Side-chain changes in a minibinder against a Micromonospora flavin reductase

The site on this flavin reductase from Micromonospora poses a mixed chemical problem. Its helices present small and branched nonpolar side chains, interspersed with polar ones and bordered by charges. A binder must cover the nonpolar surface without stripping water from charged groups that it cannot pair.

Target sequence: MRPRRAIPHVAMRPLWRCRNCGAEWPCQPARLSLLAEYEGNRVSLLVYLGALAIEAEGQLRQLNPDHEVDLYGRFTHWARAR

Starting minibinder, 63 residues: MSERTMRQLLIIASDIAEAISEDYARKVGGLSPEERAAYEELVAEAYAVVDRLRMAVIEDLLQ

In silico complex, binder last:
């Protein structure tokens, strides 16, 4: 059996769900890919994730103004610990 | 923007400043005096941003 080419674990805007697995992005596979891609460059990873958190906050608030997103926990906390 | 969201952005900015400071500490022994001065300025700028965000959060809370 030959696996089909997988859809990458990337965010679908504006819902910020993973295109592959449908979980809130960044999903676990996306987090692992980002940690691997940015190995040895935590500053760049945190800056990138911070920018995404700001974008996501605006888009998610526009879709549901009453919902508060856990930006730190969702976007950056797991990258800081590494 | 809610007060909770502002606090979360402040935490994110603080983590970035700490990451920059830790990166400097790891590299400093291999930097020239000019490179050290430039990197020290970057560290200072990162924490100045954190301080401005902290003041903005405080001012928003005092409305």
């Amino acid at each position: 059996m030959r696996p089909r080419r997988a859809i990458p674990h990337v965010a679908m805007r504006p819902l910020w769900r993973c295109r592959n697995c449908g979980a809130e992005w960044p999903c676990q596979p996306a987090r692992l890919s980002l940690l691997a891609e940015y190995e040895g460059n935590r500053v760049s990873l945190l800056v990138y994730l911070g920018a995404l958190a700001i974008e996501a906050e605006g888009q998610l608030r526009q879709l549901n103004p009453d919902h508060e997103v856990d930006l730190y926990g969702r976007f950056t906390h797991w990258a800081r610990a590494r | 923007m809610s007060e909770r969201t502002m606090r979360q952005l402040l935490i994110i900015a603080s983590d970035i400043a700490e990451a920059i400071s830790e990166d400097y500490a790891r590299k400093v022994g291999g930097l020239s005096p000019e490179e050290r001065a430039a990197y020290e300025e970057l560290v200072a700028e990162a924490y100045a941003v954190v301080d401005r965000l902290r003041m903005a959060v405080i001012e928003d809370l005092l409305q």

Every structure and every effect on binding described here comes from computation, and none from experiment. Each design is made from the best design so far and compared with it, beginning with the starting sequence, which has no reliable placement on the target.

Should Q8E be adopted in the binder's first helix, the target is predicted to be held more weakly. The change turns a neutral amide into an acid, but neither version docks convincingly, so no contact explains the result.

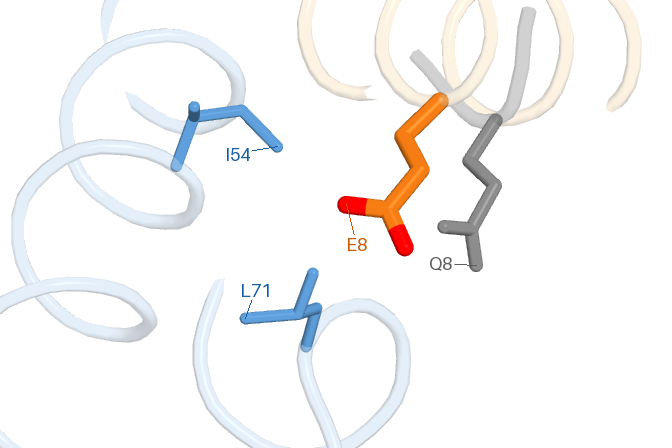
Q8E near target I54 and L71, with the old binder overlaid on the new pose, the old side chain gray, the new one orange and target residues blue. Each close-up shows one of several predicted models, with close polar atoms joined by dashes; the text counts only contacts that most of the models share.

Predicted binding after R4K and Q8E together, both in the first helix, is reduced. Lysine keeps the positive charge at position 4, but the placement remains uncertain, and the starting design stands.

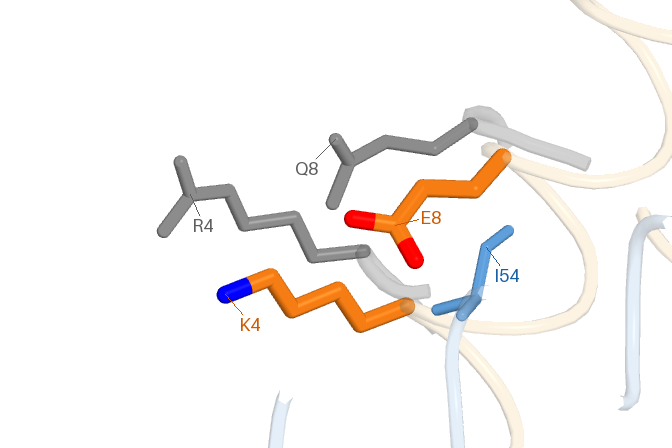
R4K and Q8E with target I54, the old binder overlaid on the new pose.

The likely effect of D23L, further along the first helix, is stronger modelled binding. The binder now takes a well-defined position, with L23 against target V43. Replacing an acid with a hydrocarbon plausibly suits this nonpolar neighbor, and the change is carried forward.

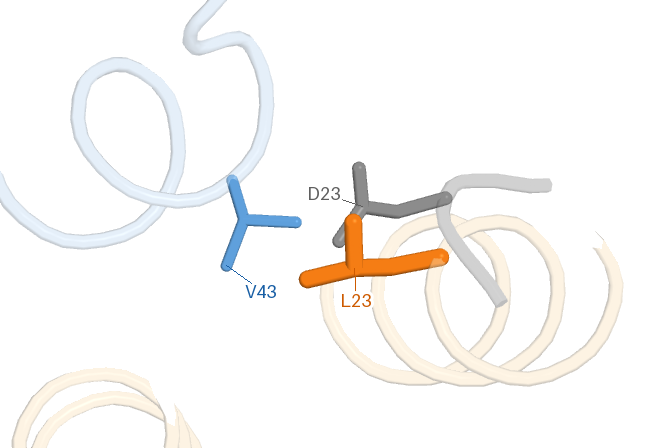
D23L with target V43.

Should R4Q and E18M be adopted in the first helix, the computed hold on the target becomes far weaker. Binder R4 previously grazes the acidic target residues E68 and D70, while binder E18 has no lasting partner; afterwards the docking is unreliable. Losing a positive charge near two acids may matter, but the changes cannot be separated.

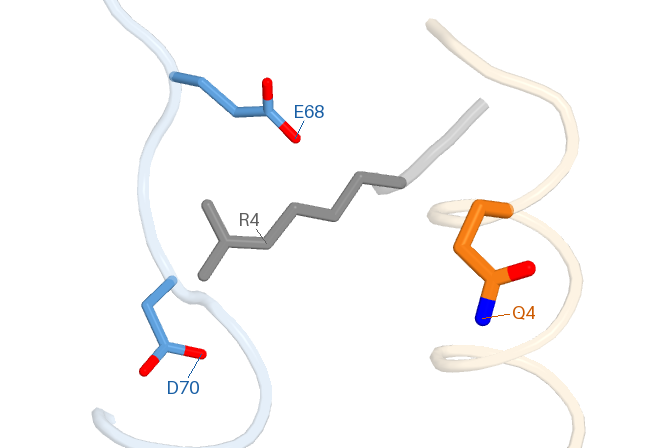
R4Q overlaid on the earlier pose, with target E68 and D70.

Modelled binding after I12L and A19V, also in the first helix, is sharply reduced. Beforehand, I12 rests on target Y72 and T76, and A19 skims target R42, V43 and L46. The new design loses its defined position. Either the shifted branch at 12 or the added bulk at 19 could disturb the fit.

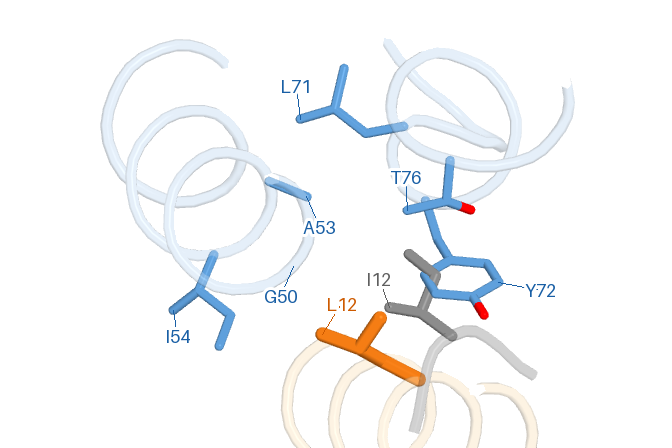
I12L with target G50, A53, I54, L71, Y72 and T76.

The expected effect of R4K and Q8E, now made alongside L23, is stronger binding. K4 lies lightly against target E68, V69 and D70, much as arginine does. E8 keeps glutamine's packing against target D70 and Y72 and its hydrogen bond to the L71 backbone, but trades a hydrogen bond to D70 for a close approach of like charges. These contacts do not explain the gain. Both changes are kept, and their earlier failure shows how much the surrounding sequence matters.

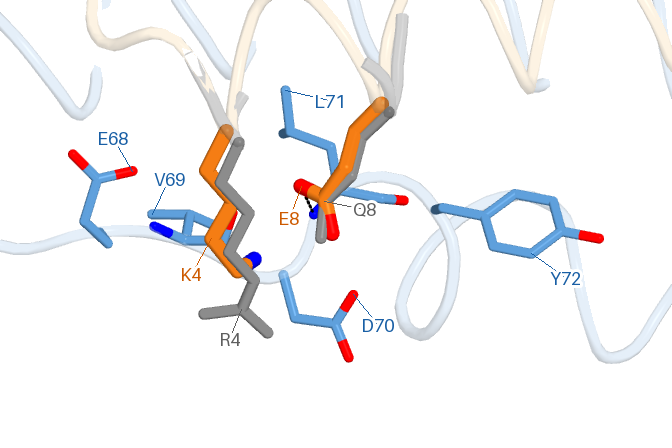
R4K and Q8E with target E68, V69, D70, L71 and Y72.

Should G30S in the binder's loop and A48R in its second helix be adopted, the target is expected to be held far more weakly. Neither original residue has a steady partner on the target, yet the placement becomes uncertain. An effect on the binder's own shape is possible.

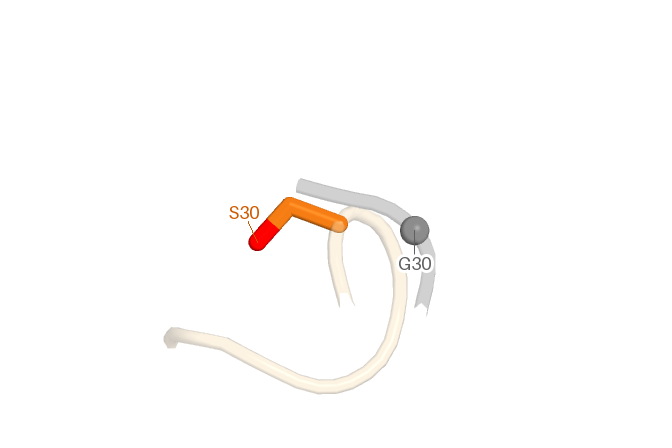
G30S overlaid on the earlier pose, with no target residue near enough to draw.

Computed binding after L9K, in the first helix, is greatly reduced. L9 lies against target L71, and with lysine there the binder no longer docks reliably. Exchanging a nonpolar contact for a charge appears costly in this particular sequence.

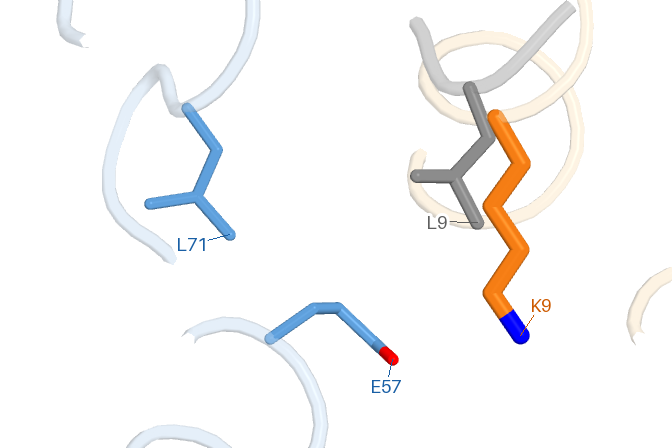
L9K with target E57 and L71.

The likely effect of L9K combined with A56E, in the second helix, is stronger predicted binding. K9 retains the contact with target L71 and lies along target E57, forming a salt bridge with it despite the nearby positive charge of target R61. Unlike the alanine it replaces, E56 approaches the target, though beside the similarly charged E57. Binder K4 gains a salt bridge to target D70, while binder V49 leaves target V47.

Since L9K alone fares badly, A56E makes the difference in this setting. Its target contact does not show why, although the acid may balance the added positive charge. Both changes are carried forward.

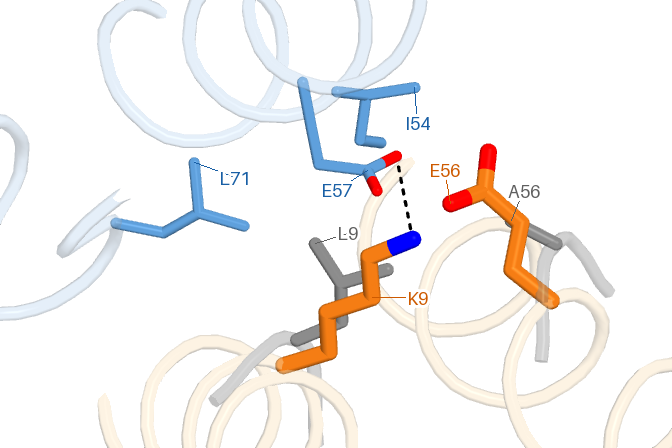
L9K and A56E with target I54, E57 and L71.

Should L31M be adopted in the loop, the target is predicted to be held more tightly. Neither side chain makes lasting contact with it, but binder I20 now meets target V43. The benefit is presumably indirect, and M31 stays.

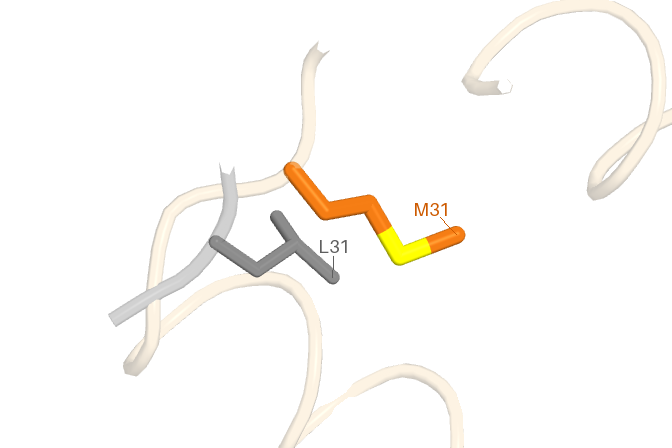
L31M, with no target residue near enough to draw.

Predicted binding after G30S alone is sharply reduced, and the docking becomes uncertain. G30 has no steady target contact, so the cause may lie within the loop, where glycine allows backbone angles that serine adopts less readily. This would also fit the earlier result with G30S and A48R.

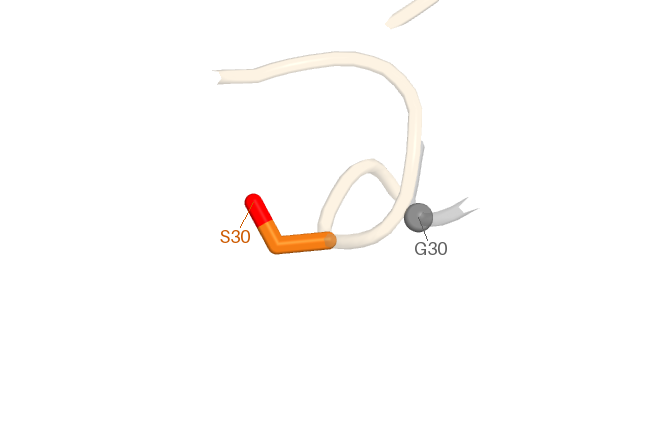
G30S, with no target residue in drawing range.

The expected effect of I11Y, in the first helix, is binding that is neither appreciably stronger nor weaker. Both side chains rest on target Y72. Binder E8 and D15 gain packing against target D70 and Y72, respectively, while binder I20 loses target V43. The larger ring seems to offer no net advantage, and I11 remains.

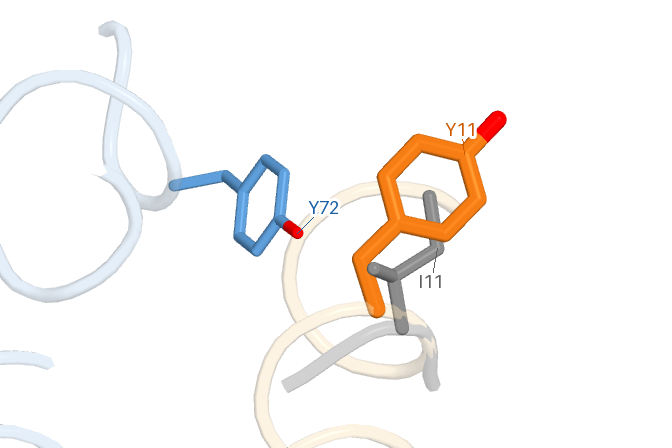
I11Y with target Y72.

Should D15Y be adopted one helical turn further on, the modelled hold on the target becomes far weaker. D15 forms a hydrogen bond to target Y72, whereas the tyrosine design has no dependable placement. A bulky ring probably cannot reproduce the geometry of the short acid.

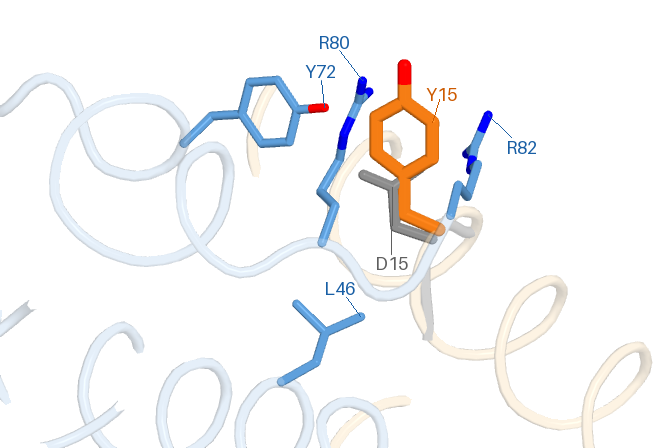
D15Y overlaid on the earlier pose, with target L46, Y72, R80 and R82.

Computed binding after K4G and L23M, both in the first helix, is greatly reduced. K4 lies against target E68 and L23 against target V43 before the changes, and no clear pose survives them. Glycine removes a positive side chain and tends to loosen helices, but a contribution from methionine cannot be excluded.

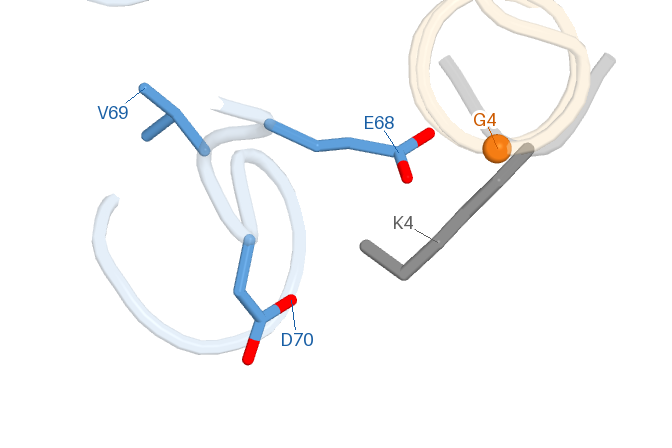
K4G overlaid on the earlier pose, with target E68, V69 and D70.

The likely effect of L23D together with A46Y, in the second helix, is stronger modelled binding. Where binder A46 only brushes target V47, Y46 covers V43, S44 and V47 and forms a hydrogen bond to S44. Tyrosine suits such a patch, offering a ring for the valines and a hydroxyl for the serine. The restored D23 still meets target V43, although binder A19, I20 and L42 lose contact with it.

Elsewhere, binder E8 gains packing against target D70 and a hydrogen bond to the Y72 backbone, and binder V49 returns to target V47. Neither change is tested alone in this setting, so the gain belongs to the pair, and both are kept.

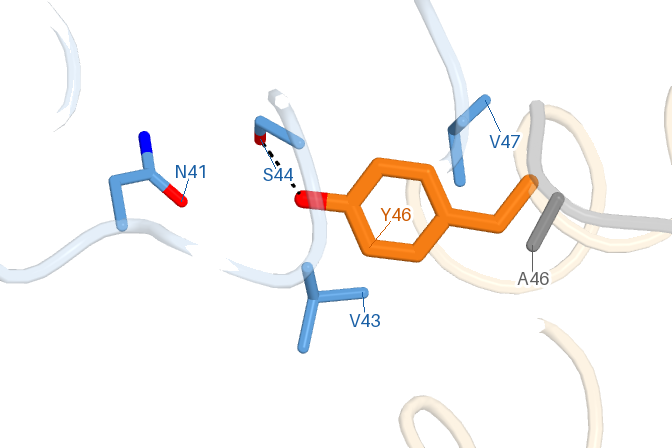
A46Y with target N41, V43, S44 and V47.

Should E8M be adopted in the first helix, the target is expected to be held more weakly. Methionine removes the like-charge approach to target D70 but gives up the hydrogen bonds to the backbone of L71 and Y72. It settles against target A53, I54, E57 and Y72 as the binder shifts. Binder T5 gains a hydrogen bond to target E57, while binder S2 loses one to target E68. The new packing apparently does not repay the lost polar anchoring.

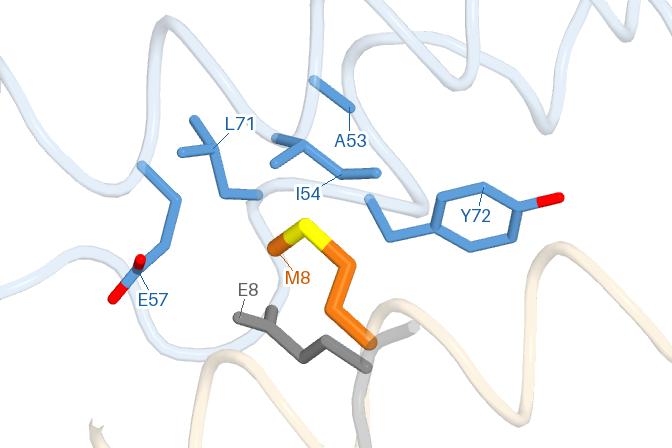
E8M with target A53, I54, E57, L71 and Y72, the old binder overlaid on the new pose.

Predicted binding after E56Q, in the second helix, is essentially unchanged. Glutamine removes the negative charge beside target E57 and just reaches target I54. The repulsion may therefore cost little, or be offset by some benefit of the acid. The best design so far retains E56.

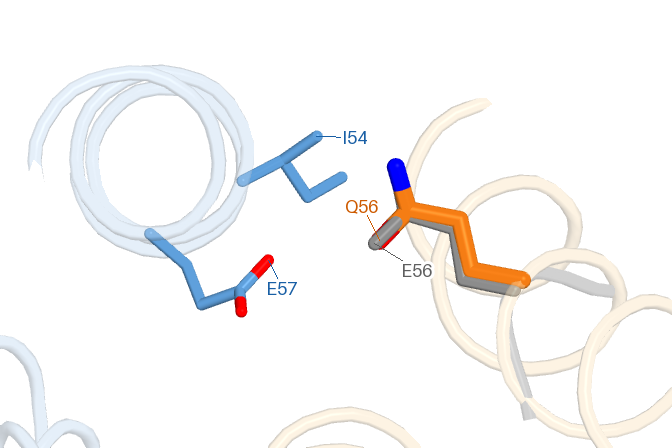
E56Q with target I54 and E57.

The expected effect of E8M with V49M, in the second helix, is far weaker binding. M8 again moves onto target A53, I54 and E57 in a shifted pose. V49 fits against target V47, G50 and A51, whereas M49 misses G50. The loss exceeds that from E8M alone, suggesting that the longer side chain fits this patch poorly, at least alongside M8.

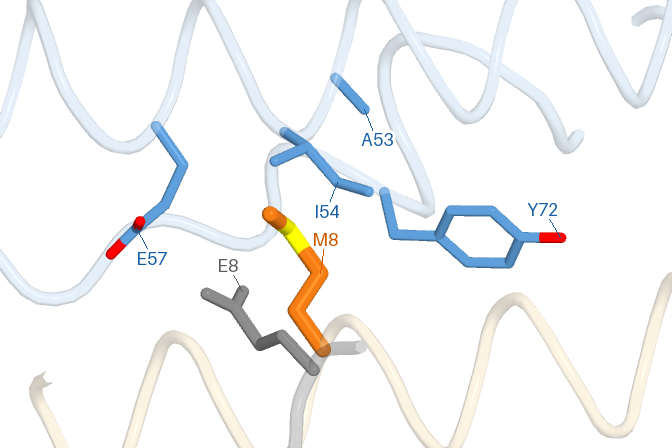
E8M with target A53, I54, E57 and Y72, the old binder overlaid on the new pose.

Should K9Q be adopted in the first helix, the target is predicted to be held far more weakly. The salt bridge to target E57 and the packing against E57 and L71 disappear, and the binder docks differently, with Q9 hydrogen-bonded to target S44. In this sequence, lysine's charge probably helps set the binder's position.

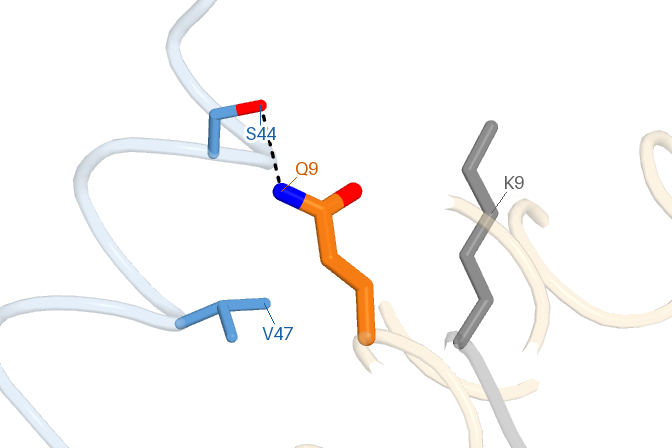
K9Q with target S44 and V47, the old binder overlaid on the new pose.

The best design overall is the one produced by L23D and A46Y. It differs from the start by R4K, Q8E, L9K, L31M, A46Y and A56E, with position 23 back at aspartate. Its interface is modelled with confidence, and its predicted binding is far better than that of the starting design.

Final sequence: MSEKTMREKLIIASDIAEAISEDYARKVGGMSPEERAAYEELVAEYYAVVDRLRMEVIEDLLQ

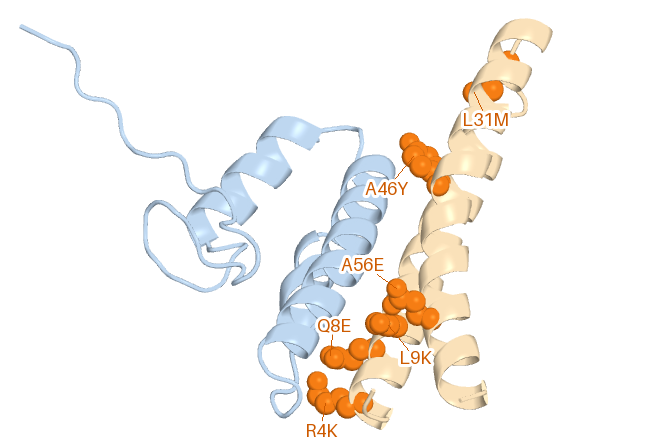
The final complex, with the target pale blue, the binder pale orange and side chains that differ from the start as orange spheres.

The predictions favor a binder whose first helix combines polar anchors with nonpolar packing. Glutamate at 8 bonds to the backbone of target L71 and Y72, aspartate at 15 bonds to Y72, and lysine at 9 pairs with target E57, though that lysine pays off only when introduced with A56E. Binder S2 and a positive side chain at 4 meet target E68. Isoleucines at 11, 12 and 16 together cover target L46, V47, L71, Y72 and T76, and position 11 also tolerates tyrosine.

On the second helix, the favored arrangement places tyrosine at 46 over target V43, S44 and V47, a compact valine at 49 against target V47, G50 and A51, and binder R52 and L53 against target I54. Position 56 accepts glutamate or glutamine, and the loop does best with glycine at 30 and methionine at 31. The predictions disfavor methionine at 8, glutamine at 9, tyrosine at 15 and serine at 30. Removing the charge at 4, or altering 12, 19 or 49, also looks risky, although that evidence comes only from paired changes.